# Side-chain substitutions in a minibinder for an SCP2 domain-containing protein

The target is an SCP2 domain-containing protein from Chloroflexota.

Target sequence: MPLTIAELMSKMPGAFLPEKATGVDAVVHFKFTGTEPGEWNATIREGKCEVAQGIPRKEPNMTLTADSADYIKIFTGELDGMKAFMEGKIKLGGDLNLAMKLMQMFKIR

Starting binder sequence: MEREKRPIAETILRIVKALILARRRTKRAAEEVERNAGGTAGGKAEIARLERIEHRLRVAEMKLLMRLQRLVGEAEADRLLEGVLEEIN

A model of the two together, with the target as the first chain:
């Protein structure tokens, strides 16, 4: 695989669109399975996005669980995120409204 | 909110409320099975079944939230949903 989960997560802050995150103060917990299992967290606050490996320090507002290969395809645009959710390739816990907004906060290319 | 949209929005919110409550019940049931029988094959199978139901309920909830947002706009949809959550929390 040319893109790894670590590379993808490191690129997320640079793909972040502050104008789509107005008023958002949230912690997101990512749980990856499959060939690149692991846990990551993102903090979105004051128009900034920070990503780190590991379980979030604060109770997350939402949790996203996905196979690592599927998530990479979503990031690259090869797989539509909403379709993946409806098909069960992505499991969402917690705040679904935040999940909808999150899909708009990042460039997909 | 435009007056003609209010009955539709209220209907959507009523259904969303029911879906959230059903999803919470399903999650609690799965947690109970985990505590009582999580180490058994039967318990693991039941947890998986309950998790599939929860997922379908979340998909339905998401679809309705998207429809609400299209109907009344993002800000008003957020406000209305916040009201439902305050009611049931």

All structures and binding outcomes here are computational predictions, not measurements.

## Helices 2 and 3 of the binder

Q: Round 1 tries p.Glu74Asp in binder helix 3. What does a shorter acid do?

A: Computed binding goes down. Glu74 only grazes target Lys101, and with aspartate the complex cannot be modelled reliably. The charge is unchanged, so reach may matter here.

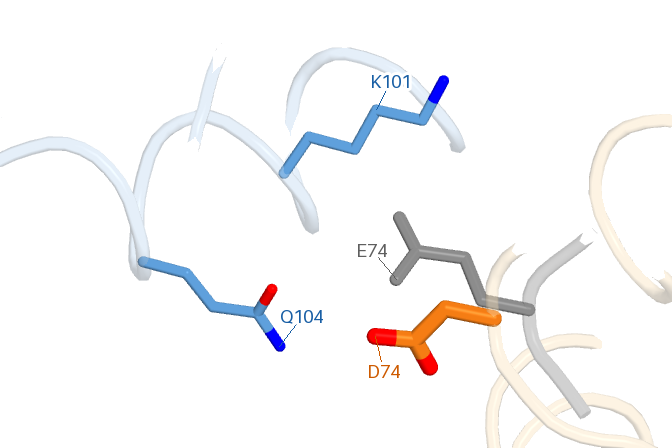
Binder p.Glu74Asp, with the old side chain gray, the new one orange, and target Lys101 and Gln104 blue. The close-ups each come from a single predicted structure, whose polar contacts are dashed; the text follows the consensus of the predictions, so the two can differ.

Q: Round 2 makes p.His55Glu in helix 2 of the starting design. How does it fare?

A: It is expected to reduce affinity greatly. His55 hydrogen-bonds to the backbone of target Phe85 and rests against Phe85 and Gly88, while the variant has no dependable placement. Glutamate cannot donate a hydrogen bond, which may matter in this version of the interface.

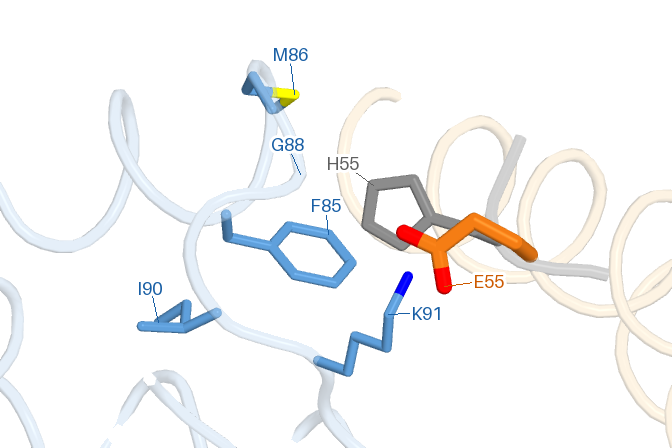
Binder p.His55Glu with target Phe85, Met86, Gly88, Ile90 and Lys91.

Q: Round 3 reverses a charge in helix 3 with p.Glu86Arg. What follows?

A: Computed binding goes up, and the substitution is carried forward. Neither side chain touches the target consistently, so the contacts do not explain the gain.

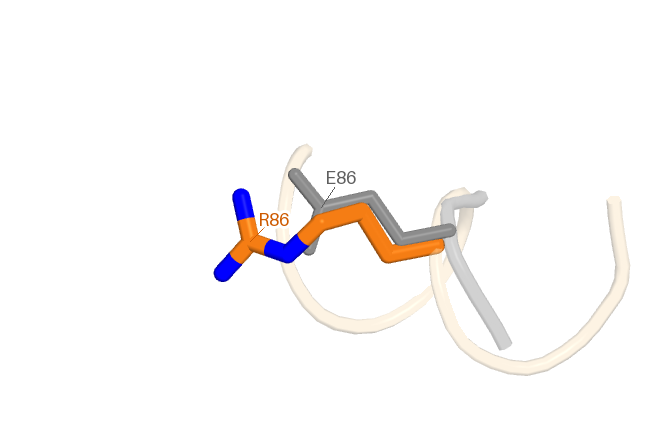
Binder p.Glu86Arg, with no target residue near enough to draw.

## The middle of helix 2

Q: What happens when round 4 adds p.Val59Glu to the best design so far?

A: Computed binding drops sharply, so valine stays. Val59 lies against target Phe85 and Met86, and the glutamate variant finds no convincing fit. Burying a charge against these nonpolar side chains is probably costly.

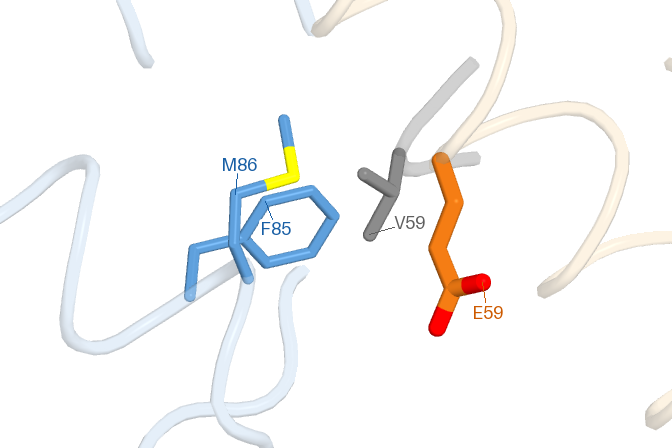
Binder p.Val59Glu with target Phe85 and Met86.

Q: Round 5 tests p.Glu61Lys. How does a base compare with the acid?

A: A large reduction in affinity is expected, and Glu61 is retained. It leans on target Leu96, whereas lysine leaves the binding arrangement uncertain. That nonpolar contact alone does not explain the preference.

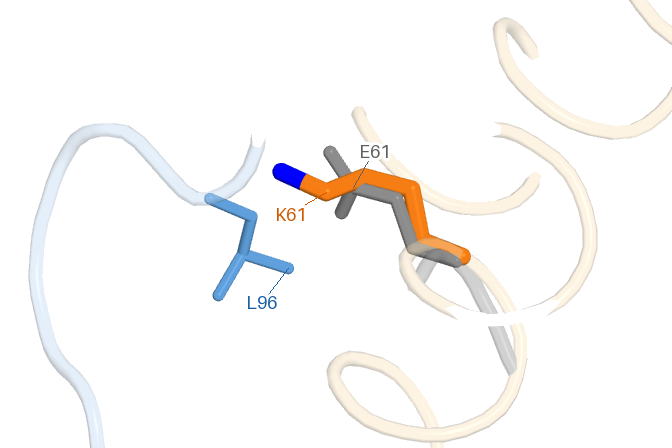
Binder p.Glu61Lys, laid onto the earlier design's pose, with target Leu96.

Q: Round 6 exchanges hydrophobic residues with p.Met62Leu. What is the effect?

A: Computed binding goes down steeply, and methionine stays. Met62 nestles among target Met82, Phe85, Leu96 and Met100. Leucine loses Leu96 while keeping the others, suggesting that its shorter, branched shape spans this patch poorly.

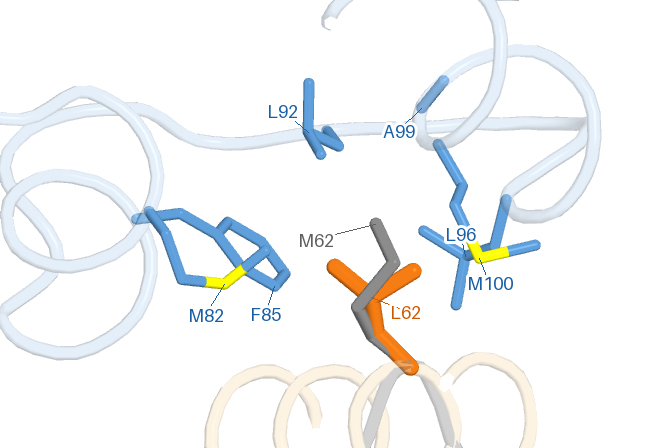
Binder p.Met62Leu with target Met82, Phe85, Leu92, Leu96, Ala99 and Met100.

## Helix 3 and the target's polar residues

Q: Round 7 introduces p.Asp78Leu. What does a nonpolar side chain do here?

A: It is expected to reduce affinity substantially and is dropped. Asp78 forms a hydrogen bond with target Asn97 and a salt bridge with target Lys101. Leucine can make neither, which probably explains why no reliable complex emerges.

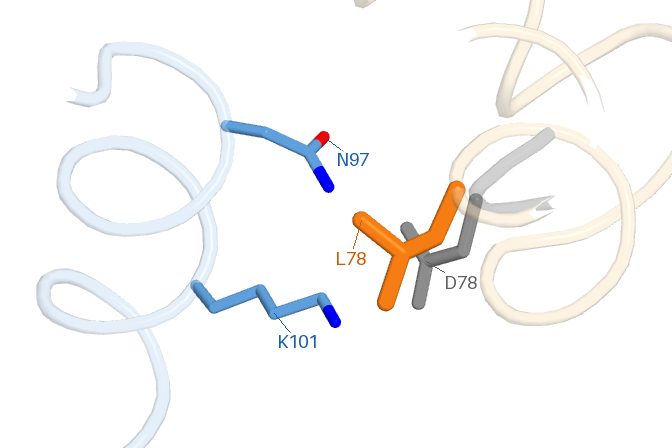
Binder p.Asp78Leu, laid onto the earlier design's pose, with target Asn97 and Lys101.

Q: Round 8 introduces p.Leu85Lys. What does a charged side chain do here?

A: It is expected to enhance affinity greatly, and it joins Arg86 in the best design so far. Leu85 has no lasting target contact, but Lys85 forms a salt bridge with Asp95 in a target loop, the likely source of the gain. Binder His55 also picks up a hydrogen bond to the backbone of target Met86 and loses touch with Gly88.

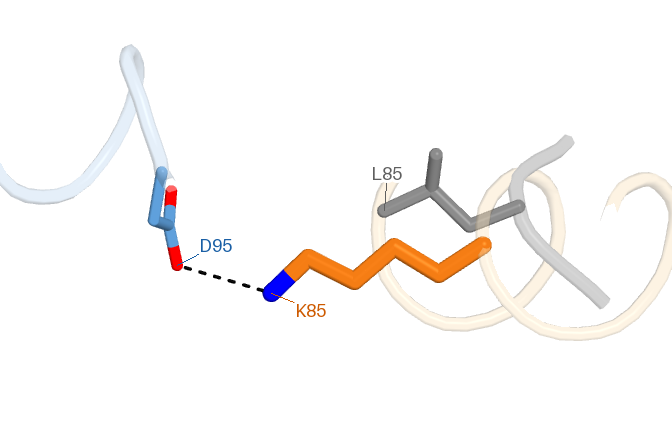
Binder p.Leu85Lys with target Asp95.

## Helix 1 and the hydrophobic face of helix 2

Q: How does p.Ile15Lys, in helix 1, perform in round 9?

A: Computed binding is about the same, and Ile15 remains. Neither residue engages the target steadily, consistent with a position outside the interface.

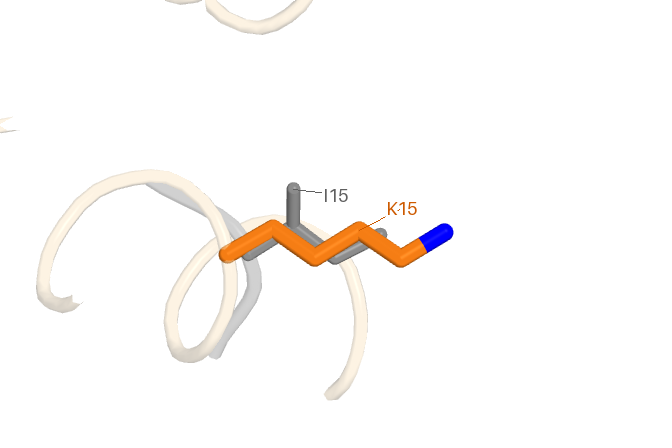
Binder p.Ile15Lys, with no target residue close enough to show.

Q: Round 10 places p.Leu65Arg in helix 2. Which way does the prediction move?

A: Computed binding falls a long way, so leucine is kept. Leu65 touches target Leu96, Asn97 and Met100, and arginine loses Asn97. Binder His55 and Arg58 rearrange their contacts, with Arg58 leaving target Leu96, and binder Gln69 loses target Met100. A long, charged group probably fits this largely nonpolar surface badly.

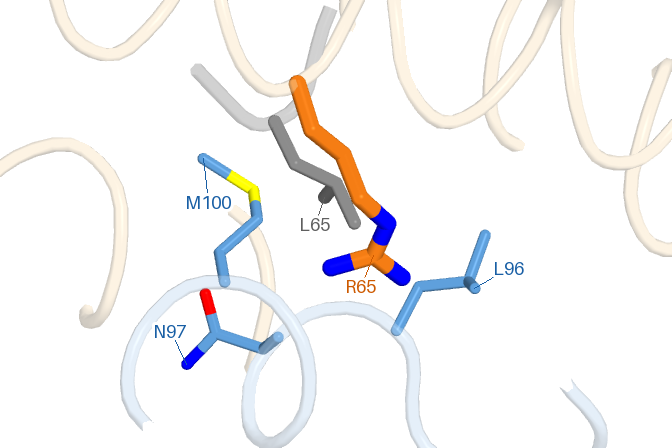
Binder p.Leu65Arg with target Leu96, Asn97 and Met100.

Q: Round 11 tries p.Met62Trp. What comes of a larger side chain?

A: Computed binding goes down, and Met62 stays. Tryptophan keeps target Met82, Phe85 and Met100 and adds Met86, Leu92, Ala99 and Met103, but like leucine it loses Leu96. Binder Arg23 gains target Gly94 and Leu96, while binder Val59, Met66 and Glu74 lose their packing against target Phe85, Met82 and Lys101, respectively. The bulky ring seems to gain its contacts at its neighbours' expense.

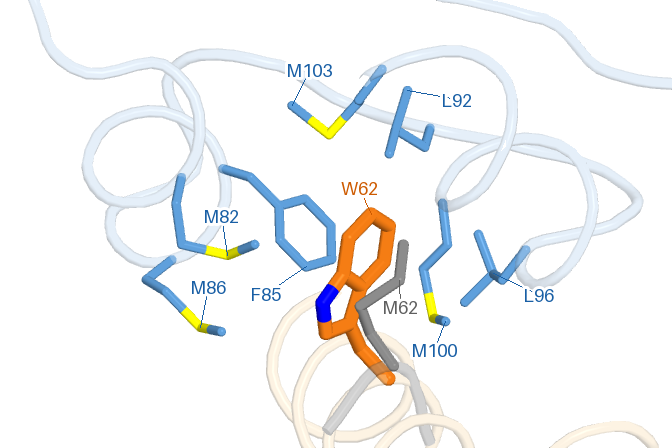
Binder p.Met62Trp with target Met82, Phe85, Met86, Leu92, Leu96, Met100 and Met103.

## Around target Lys101 and Leu96

Q: Round 12 returns to helix 3 with p.Glu74Lys. What does this charge reversal bring?

A: It is expected to reduce affinity sharply and is set aside. In the best design so far, Glu74 lies against target Lys101 and forms a salt bridge with it. Lys74 instead hydrogen-bonds to target Gln104, and binder His55 loses its bond to target Met86. Repulsion from Lys101 is a plausible cause.

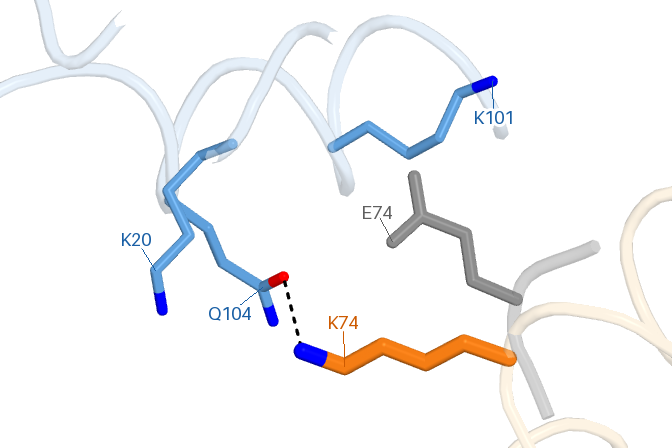
Binder p.Glu74Lys with target Lys20, Lys101 and Gln104.

Q: Round 13 trims a helix 2 side chain with p.Arg58Ala. What is the result?

A: Computed binding goes up, and Ala58 is carried forward. Arg58 hydrogen-bonds to the backbone of target Leu92 and touches Leu96, whereas alanine sits against target Phe85. Binder Arg23 now bonds to the backbone of target Gly94 and covers Leu96, and binder Glu51 forms a salt bridge with target Lys91.

The smaller residue may make room for these interactions. They apparently outweigh the loss of binder His55's bond to target Met86 and of packing by binder Gln69 and Glu74 against target Met100 and Lys101.

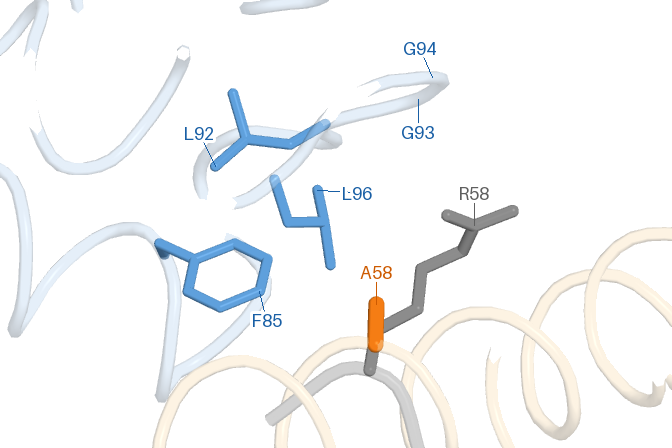
Binder p.Arg58Ala with target Phe85, Leu92, Gly93, Gly94 and Leu96.

Q: Round 14 trims helix 1 with p.Ile20Ala. How does that compare?

A: Expected affinity is essentially unchanged, so Ile20 stays. Neither isoleucine nor alanine holds a target contact here.

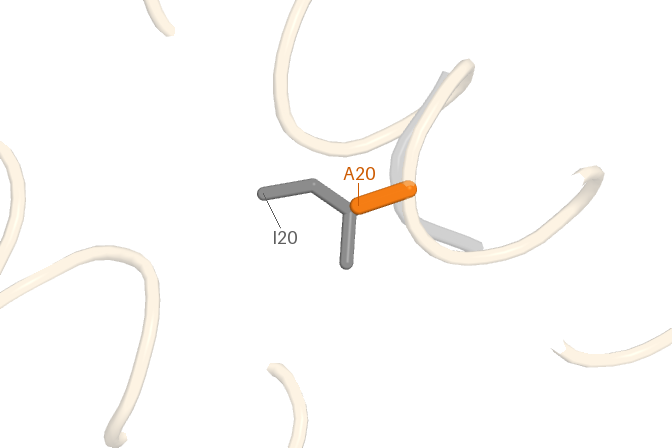
Binder p.Ile20Ala, with no target residue within drawing range.

Q: What does p.Glu61Leu, in helix 2, do in round 15?

A: Computed binding goes down heavily, and Glu61 stays. Its contact with target Leu96 might seem to invite a hydrophobic residue, yet the variant cannot be placed with confidence. Since lysine also fares badly, the acid itself may matter in a way the contacts do not reveal.

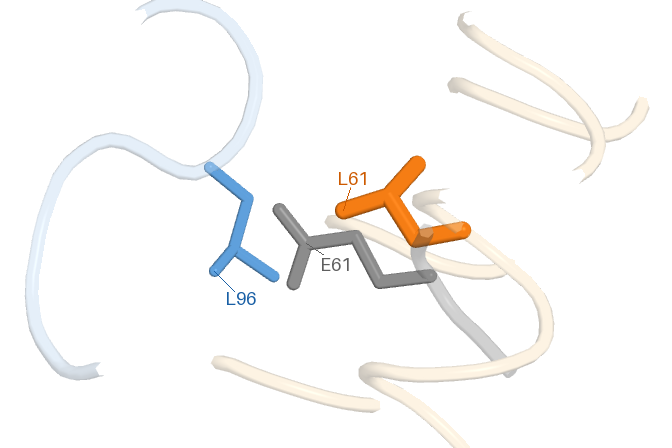
Binder p.Glu61Leu with target Leu96.

Q: Round 16 removes a helix 3 charge with p.Glu74Leu. What happens?

A: Computed binding holds level, and the substitution is not adopted. By now Glu74 again only brushes target Lys101. Leucine packs against that lysine, as does binder Asp78 in this variant. Taken with the aspartate and lysine results, this suggests that position 74 need not be acidic if it reaches Lys101 without repelling it.

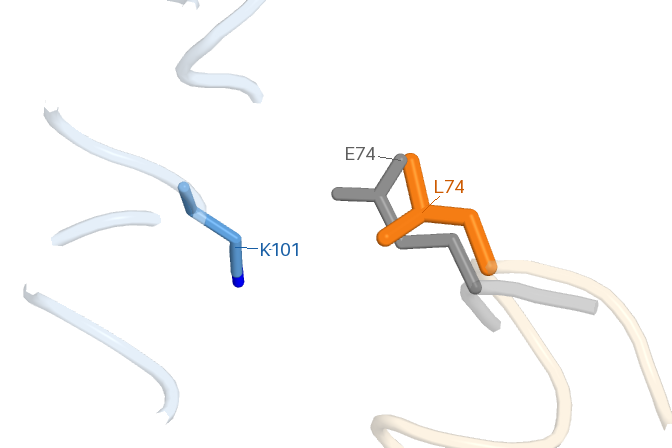
Binder p.Glu74Leu with target Lys101.

## Helix 2 near target Lys91

Q: Round 17 applies p.His55Glu to a design now carrying Ala58, Lys85 and Arg86. What is predicted?

A: Expected affinity stays about the same, and histidine is kept. Glutamate gives up the contacts with target Phe85 and Gly88 and settles against Lys91 on a target strand. The same substitution is very costly in round 2, so the interactions gained since may make the binder less dependent on His55.

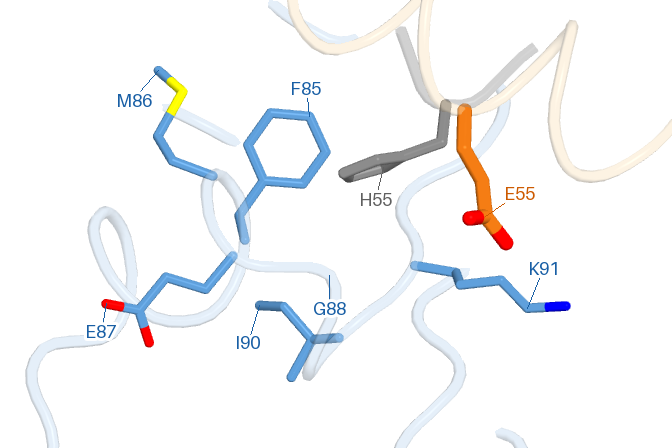
Binder p.His55Glu with target Phe85, Met86, Glu87, Gly88, Ile90 and Lys91.

Q: Round 18 turns an acid into an amide with p.Glu51Gln. How does the design respond?

A: Computed binding shows no clear change, and Glu51 remains. Its salt bridge to target Lys91 disappears, and glutamine makes no steady contact in its place. The bridge probably contributes little, as is common for ion pairs exposed to water.

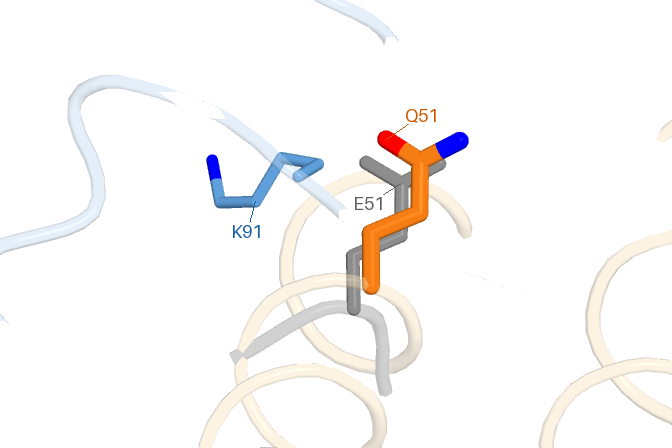
Binder p.Glu51Gln with target Lys91.

## The interface as a whole

The best design overall is p.Arg58Ala + p.Leu85Lys + p.Glu86Arg. Its interface is confidently predicted, and its computed binding is far above that of the start.

Final binder sequence: MEREKRPIAETILRIVKALILARRRTKRAAEEVERNAGGTAGGKAEIARLERIEHRLAVAEMKLLMRLQRLVGEAEADRLLEGVKREIN

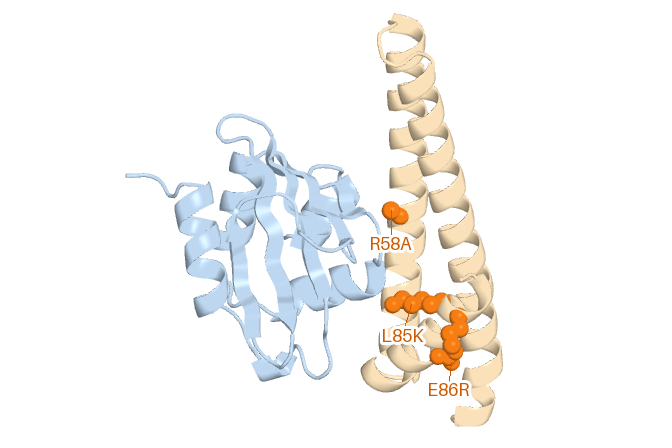
The final complex, with the target pale blue, the binder pale orange and the side chains that differ from the start as orange spheres.

The predictions favor a nonpolar face on binder helix 2, where Val59, Met62 and Leu65, along with the untested Met66, cover target Met82, Phe85, Met86, Leu96 and Met100. Flexible methionine suits position 62, glutamate suits 61, and small alanine is preferred to arginine at 58. On helix 3, they favor complementary charges, with Asp78 facing target Lys101 and Lys85 facing target Asp95. Binder Arg86 helps without a steady contact.

Binder positions 15, 20 and 51 tolerate the substitutions tried, while 55 accepts glutamate only in the later design. The predictions argue against an acid at 59, arginine at 65, leucine or tryptophan at 62, aspartate or lysine at 74, and loss of the acid at 61 or 78.